Mutations in a minibinder designed against the BRCT domain of hsr-9

The target was the BRCT domain of the Caenorhabditis elegans protein hsr-9.

Target sequence: IGKNIFTGKVFMLTSANRSNSASVPSMFKKKNLMNFITQNGGIVTEQLNSFQERYSNYEPLLISDTYYRTHKYLAALARGVPCVNNTWLQACGEQGKCVDYTDYVL

Starting binder sequence: SRLERKFRRLVRAHKKRLGIEALSEKPDEAIFRVTLAGETFTLIVAIDYDNEDVEITVDADDLMDRIPDIVKLLEDLVAEANQ

The two are predicted to dock like this:
């Protein structure tokens, strides 16, 4: 694991609040996911405007554990940034490569 | 704690910017009913202890039609809280 499989990609991470259905356990551990991304050549930002400014030459992705409703998720949608389930990152780690994220889009 | 201070700042920003009181206010969650352009929706400010953050979530009819307006409001609320 851990070559430059996320080179050229910039990520933002958000976890939706556990609303009335928060009984489902989440594997979303933000710090662990950030470490995995950066160890494999990816960039993580907490600034939404960075997608269009500092990292405009990078492929942007928002990573979330659930479907929409957070501020960061909605802002990503408004900017046309793909919103991808965090299990995609797990699949990348298991396969040792950057897997196509299309089937993980929320 | 840091999370609790961030939560209190966000709740205060909602009250100030929107000119309203919370429908429900707990130490770790506040709920606001908001009217924007004649439509009402709900904002929920809550501490996520597992991910060490405070999130704002939205419950709105026709959310997809309203994303630009709602995102602008949320960005203004976050900016207010950071002042």
């Amino acid at each position: 694991i851990g070559k430059n499989i996320f080179t050229g990609k910039v990520f933002m991470l958000t976890s939706a609040n556990r609303s009335n259905s928060a009984s489902v356990p989440s594997m979303f551990k933000k710090k662990n996911l950030m470490n995995f991304i950066t160890q494999n050549g990816g960039i993580v930002t907490e600034q939404l405007n960075s997608f269009q400014e500092r990292y405009s030459n990078y492929e942007p992705l928002l990573i979330s554990d659930t479907y929409y409703r957070t501020h960061k998720y909605l802002a990503a949608l408004a900017r046309g940034v793909p919103c991808v389930n965090n299990t995609w990152l797990q699949a990348c780690g298991e396969q040792g490569k950057c897997v196509d994220y299309t089937d993980y889009v929320l | 704690s840091r999370l609790e201070r961030k939560f209190r700042r966000l709740v205060r920003a909602h009250k100030k910017r929107l000119g309203i009181e919370a429908l429900s206010e707990k130490p770790d969650e506040a709920i606001f009913r908001v009217t924007l352009a004649g439509e009402t929706f709900t904002l929920i400010v809550a501490i996520d202890y597992d991910n060490e953050d405070v999130e704002i979530t939205v419950d709105a009819d026709d959310l997809m039609d309203r994303i630009p307006d709602i995102v602008k409001l949320l960005e203004d609320l976050v900016a207010e809280a950071n002042q």

All structures and outcomes described here were computed, and none was measured by experiment.

The first step combined D50G/E55D/I67V. Binder D50 had formed a salt bridge with target R18, E55 had hydrogen-bonded to target T14 and rested against T70, and I67 had touched target A78. With these mutations, the binder was predicted to bind worse, and the starting design remained the incumbent, or best design so far. The variant could not be placed reliably on the target. Each mutation shortened a contacting side chain, but their effects could not be separated.

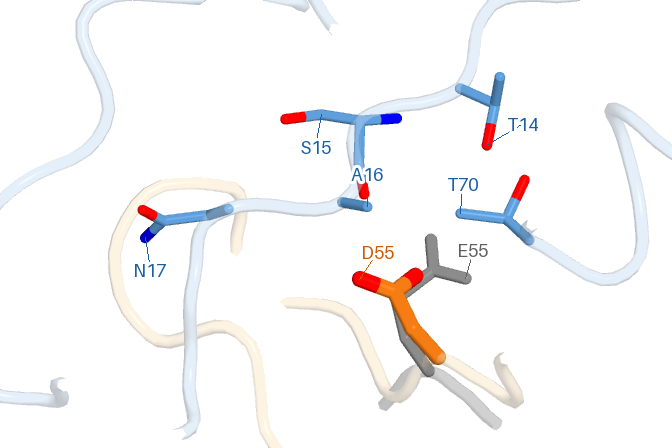
Binder E55D near target T14, S15, A16, N17 and T70, with the old side chain in gray, the new one in orange and target residues in blue. Each close-up shows one of several predicted models, with close polar atoms joined by dashes; the discussion ignores those that don't recur across predictions.

Step 2 introduced D50E/L63F/I67T/L74M. Binder D50 had paired with target R18, while binder L63, I67 and L74 had lain against target L74, A78 and H71, respectively. The variant's predicted grip was looser than before. No dependable binding mode emerged; reshaping several nonpolar contacts at once may have spoiled the fit.

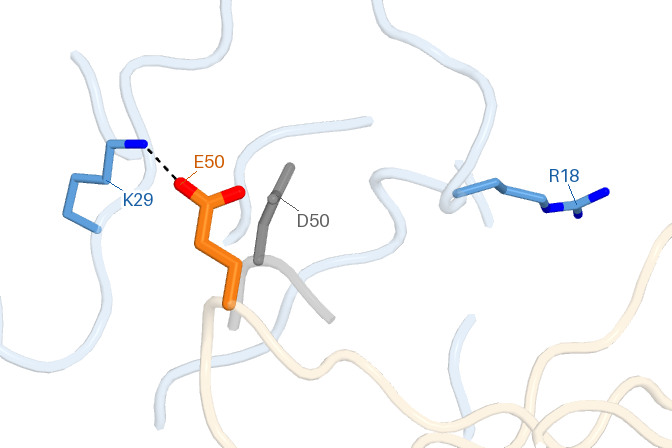
Binder D50E with target R18 and K29.

Step 3 tested D53Y, on a binder strand where the aspartate had made a salt bridge with target K72. This variant was predicted to bind less tightly than the incumbent. Its position on the target was uncertain, and either the lost charge or the bulky ring could have been responsible.

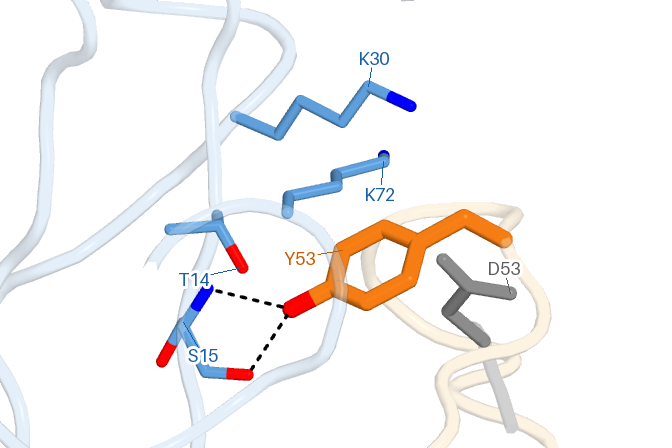
Binder D53Y with target T14, S15, K30 and K72.

Step 4 replaced the same partner of target K72 through D53V. The binder was again expected to bind worse, and it had no well-defined placement. Since a small and a large uncharged residue both fared poorly, the missing negative charge was the likelier explanation.

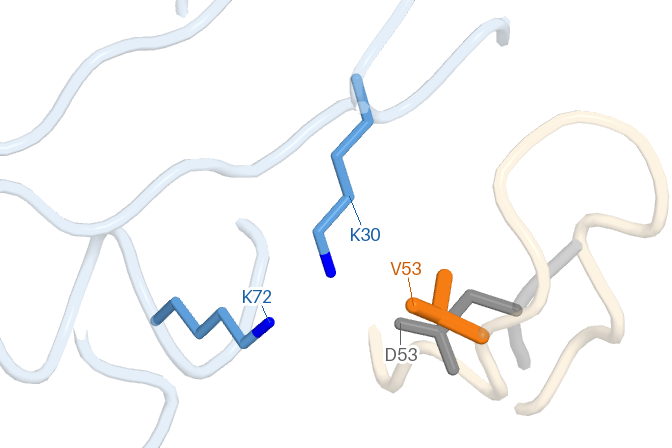
Binder D53V with target K30 and K72.

In step 5, E75Q altered a glutamate on the binder's second helix that had formed a salt bridge with target R79. The modelled grip was looser than the incumbent's, and no trustworthy complex was obtained. Glutamine keeps the size of glutamate but not its charge, which suggested that the attraction to the arginine mattered.

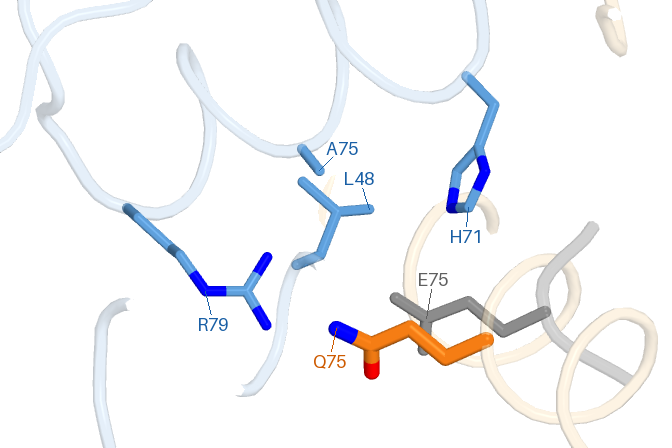
Binder E75Q with target L48, H71, A75 and R79.

Step 6 made P68Y in the same helix, where the proline had no lasting contact with the target. The variant was predicted to bind more tightly and became the incumbent. The tyrosine lay against target A78; elsewhere, binder N51 gained contact with target F28, and binder D59 lost its salt bridge with target R69. The ring probably helped by covering the exposed alanine, although removing a proline may also have favored the helix.

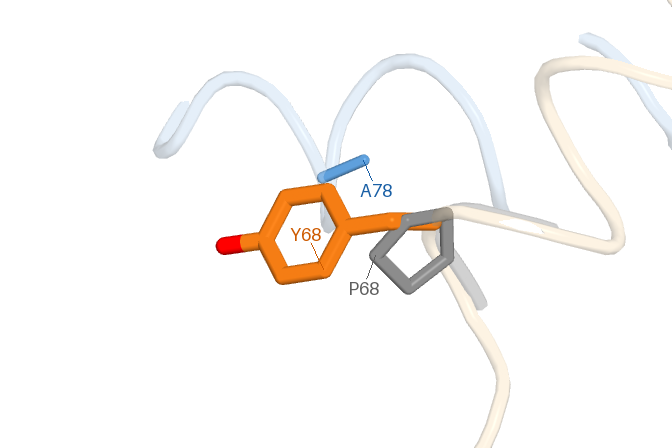
Binder P68Y with target A78.

Step 7 examined I67L, at a residue that in the incumbent touched target L74, L77 and A78. Given this mutation, the binder was expected to bind about as well, and it was not kept. Leucine met the same residues, so this nonpolar patch apparently accepted either isomer.

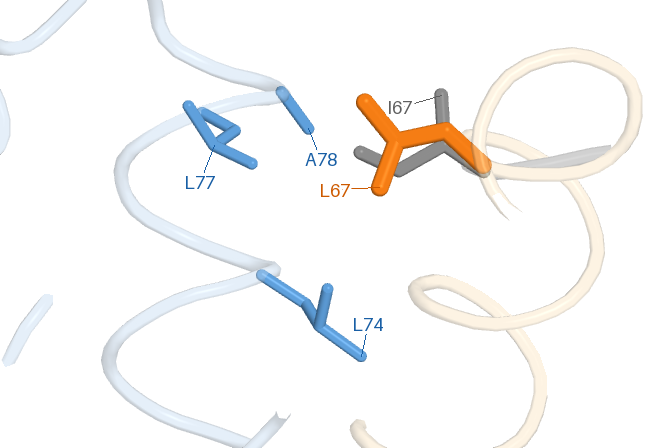
Binder I67L with target L74, L77 and A78.

Step 8 combined E29F/D48L/I56R/E75D. Binder E29 had grazed target R18, and D48 had only brushed target S15 and N17. Binder I56 had shared a backbone hydrogen bond with target H71, and E75 had paired with target R79. The predicted grip was far looser than before, with no credible arrangement of the complex. Removing two acids and adding an arginine may have suited this basic surface poorly, but no single mutation could be blamed.

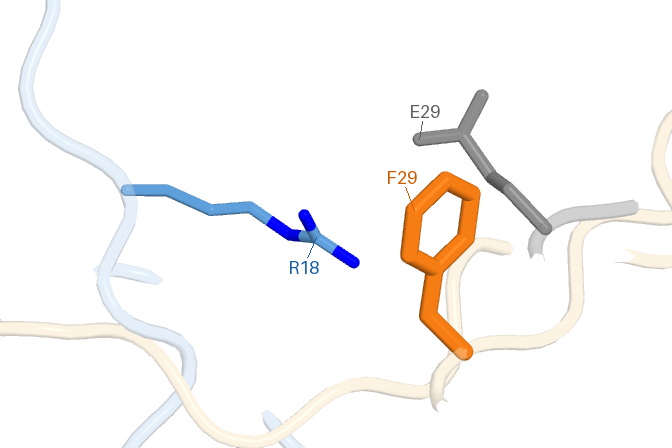
Binder E29F with target R18, the variant superimposed on the earlier design's pose.

Step 9 applied E75K to the acidic partner of target R79. The variant was predicted to bind far less tightly than the incumbent and could not be positioned with confidence. Lysine presumably turned attraction into repulsion, consistent with the setback on neutralizing this position in step 5.

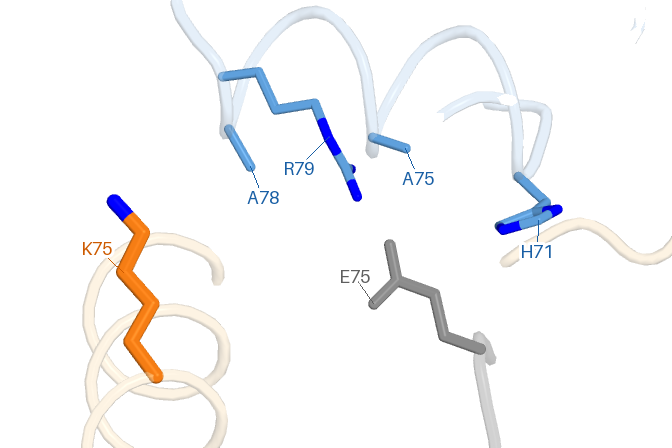
Binder E75K with target H71, A75, A78 and R79, the variant superimposed on the earlier design's pose.

Step 10 tested I56T, at the strand residue whose backbone bonded to that of target H71. The binder was expected to bind much as before, and the incumbent stayed. The hydrogen bond survived, while binder D48 gained contact with target N17 and binder N51 left target F28. A main-chain bond needs no particular side chain, and threonine, branched like isoleucine, probably preserved the strand.

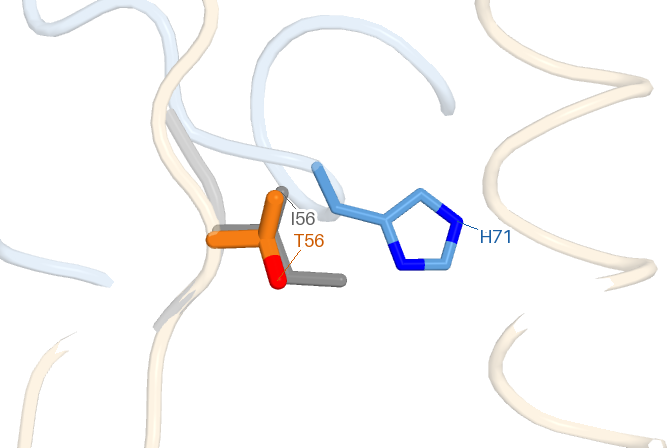
Binder I56T with target H71.

In step 11, V58K changed a residue that had both bonded to the backbone of target R69 and nestled against target L74. The computed grip was far looser than before, and the binding mode was unresolved. Unlike I56, this valine also made a nonpolar side-chain contact, and a long, charged lysine was probably ill suited to a spot between a leucine and an arginine.

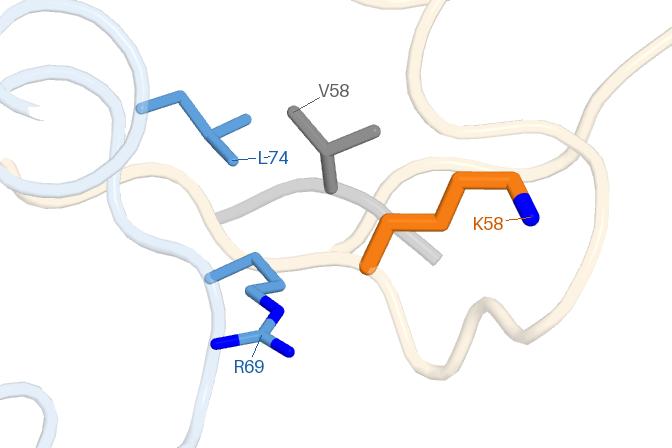
Binder V58K with target R69 and L74, the variant superimposed on the earlier design's pose.

Step 12 made E75D alone, shortening the side chain that had paired with target R79. This variant was predicted to bind more tightly and became the incumbent. Aspartate kept the salt bridge and added a hydrogen bond to target H71. Binder V78 also came against that histidine, while binder N51 lost contact with target F28. The shorter acid seemed to serve both partners, implying that the setback in step 8 arose from the other mutations or from the combination.

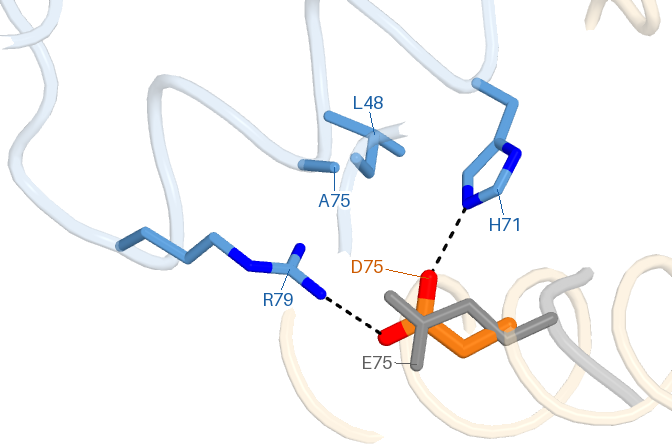
Binder E75D with target L48, H71, A75 and R79.

Step 13 returned to I67L in the new incumbent, where the isoleucine touched target L74 and L77. Binding was expected to be essentially unchanged, and the mutation was not retained. Leucine additionally reached target A78, and binder M64 met target L77, but these added contacts brought no clear predicted benefit.

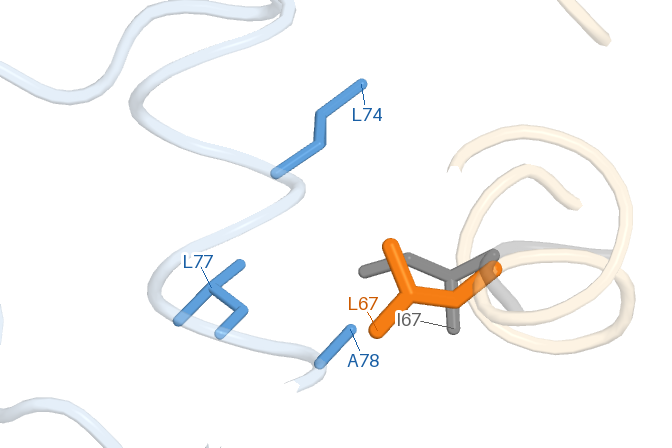
Binder I67L with target L74, L77 and A78.

Step 14 introduced K6E/D62N/I67L/K72S. Binder I67 had rested on target L74 and L77, whereas binder K6, D62 and K72 had made no persistent contact. The predicted grip was tighter than before, and all four mutations were carried forward. The new contacts, L67 with target A78 and M64 with target L77, matched those of step 13 and so did not explain the gain. The other three positions stayed clear of the target, though a more negative net charge may have helped.

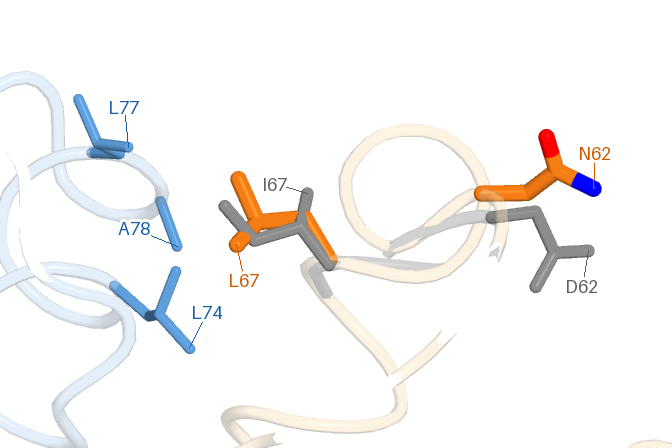
Binder I67L and D62N with target L74, L77 and A78.

Step 15 combined L18G/T35E/E55Y. Binder L18 and T35 had not engaged the target consistently, but E55 had hydrogen-bonded to target T14, touched T70 and formed a salt bridge with K72. The variant was predicted to bind more tightly and replaced the incumbent. Y55 gave up those interactions and lay against target A16, while binder G18 and E35 made no regular contact. Covering the alanine with a ring may have outweighed the lost polar bonds, but the tyrosine could not be credited apart from its companions.

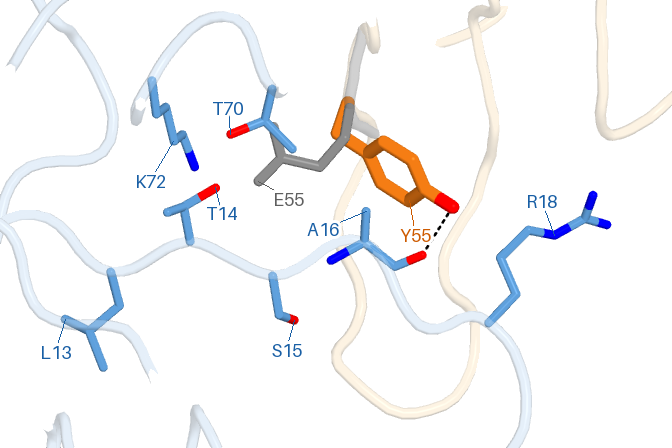
Binder E55Y with target L13, T14, S15, A16, R18, T70 and K72.

Step 16 applied Y55K to the residue lying against target A16. With this mutation, the binder was expected to bind far worse, and the tyrosine was kept. Lysine hydrogen-bonded to the backbone of target S15 and N17, and binder T57 gained contact with target Y68. These additions apparently did not make up for losing the ring and bringing a positive charge near target R18 and K72.

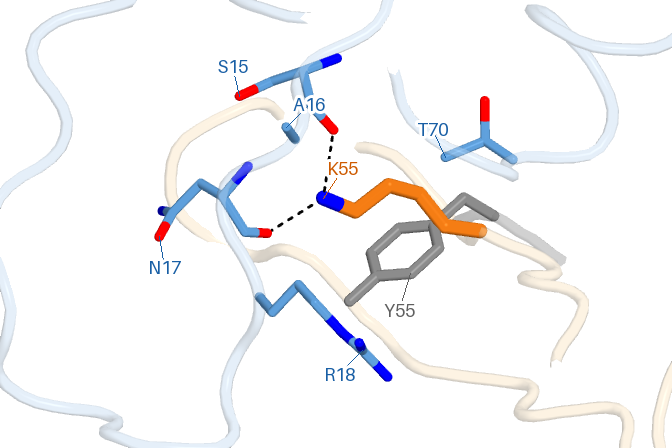
Binder Y55K with target S15, A16, N17, R18 and T70.

The best design overall came from step 15 and carried K6E/L18G/T35E/E55Y/D62N/I67L/P68Y/K72S/E75D. It was predicted to bind far better than the starting design, with a confidently modelled interface.

Final binder sequence: SRLEREFRRLVRAHKKRGGIEALSEKPDEAIFRVELAGETFTLIVAIDYDNEDVYITVDADNLMDRLYDIVSLLDDLVAEANQ

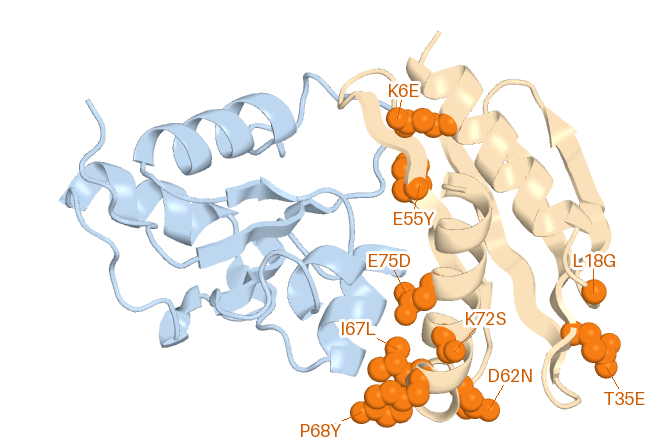
The final complex, with the target in pale blue, the binder in pale orange and side chains that differ from the start as orange spheres.

Taken together, the predictions favored a binder strand joined to the target backbone, through I56 at target H71 and V58 at target R69. Binder position 56 tolerated threonine, whereas position 58 appeared to need a nonpolar side chain against target L74. Beside the strand, binder L63, M64, L67, Y68 and V71 covered the helical patch of target L74, A75, L77 and A78, and binder L74 and V78 rested on target H71. Tyrosine was preferred to proline at binder position 68, and leucine and isoleucine were about equivalent at 67. Tyrosine at 55, against target A16, was much preferred to lysine.

Around this core, the predictions favored acids facing the target's basic residues. Aspartate was the best residue tried at binder position 75, where it reached both target R79 and H71. Binder D53 paired with target K30 and K72 in the final model, despite the like charge of target E46 nearby, and binder D28 paired with target R18. The changes to avoid, according to the predictions, were removing the negative charge at binder position 53 or 75 and placing lysine at 55, 58 or 75.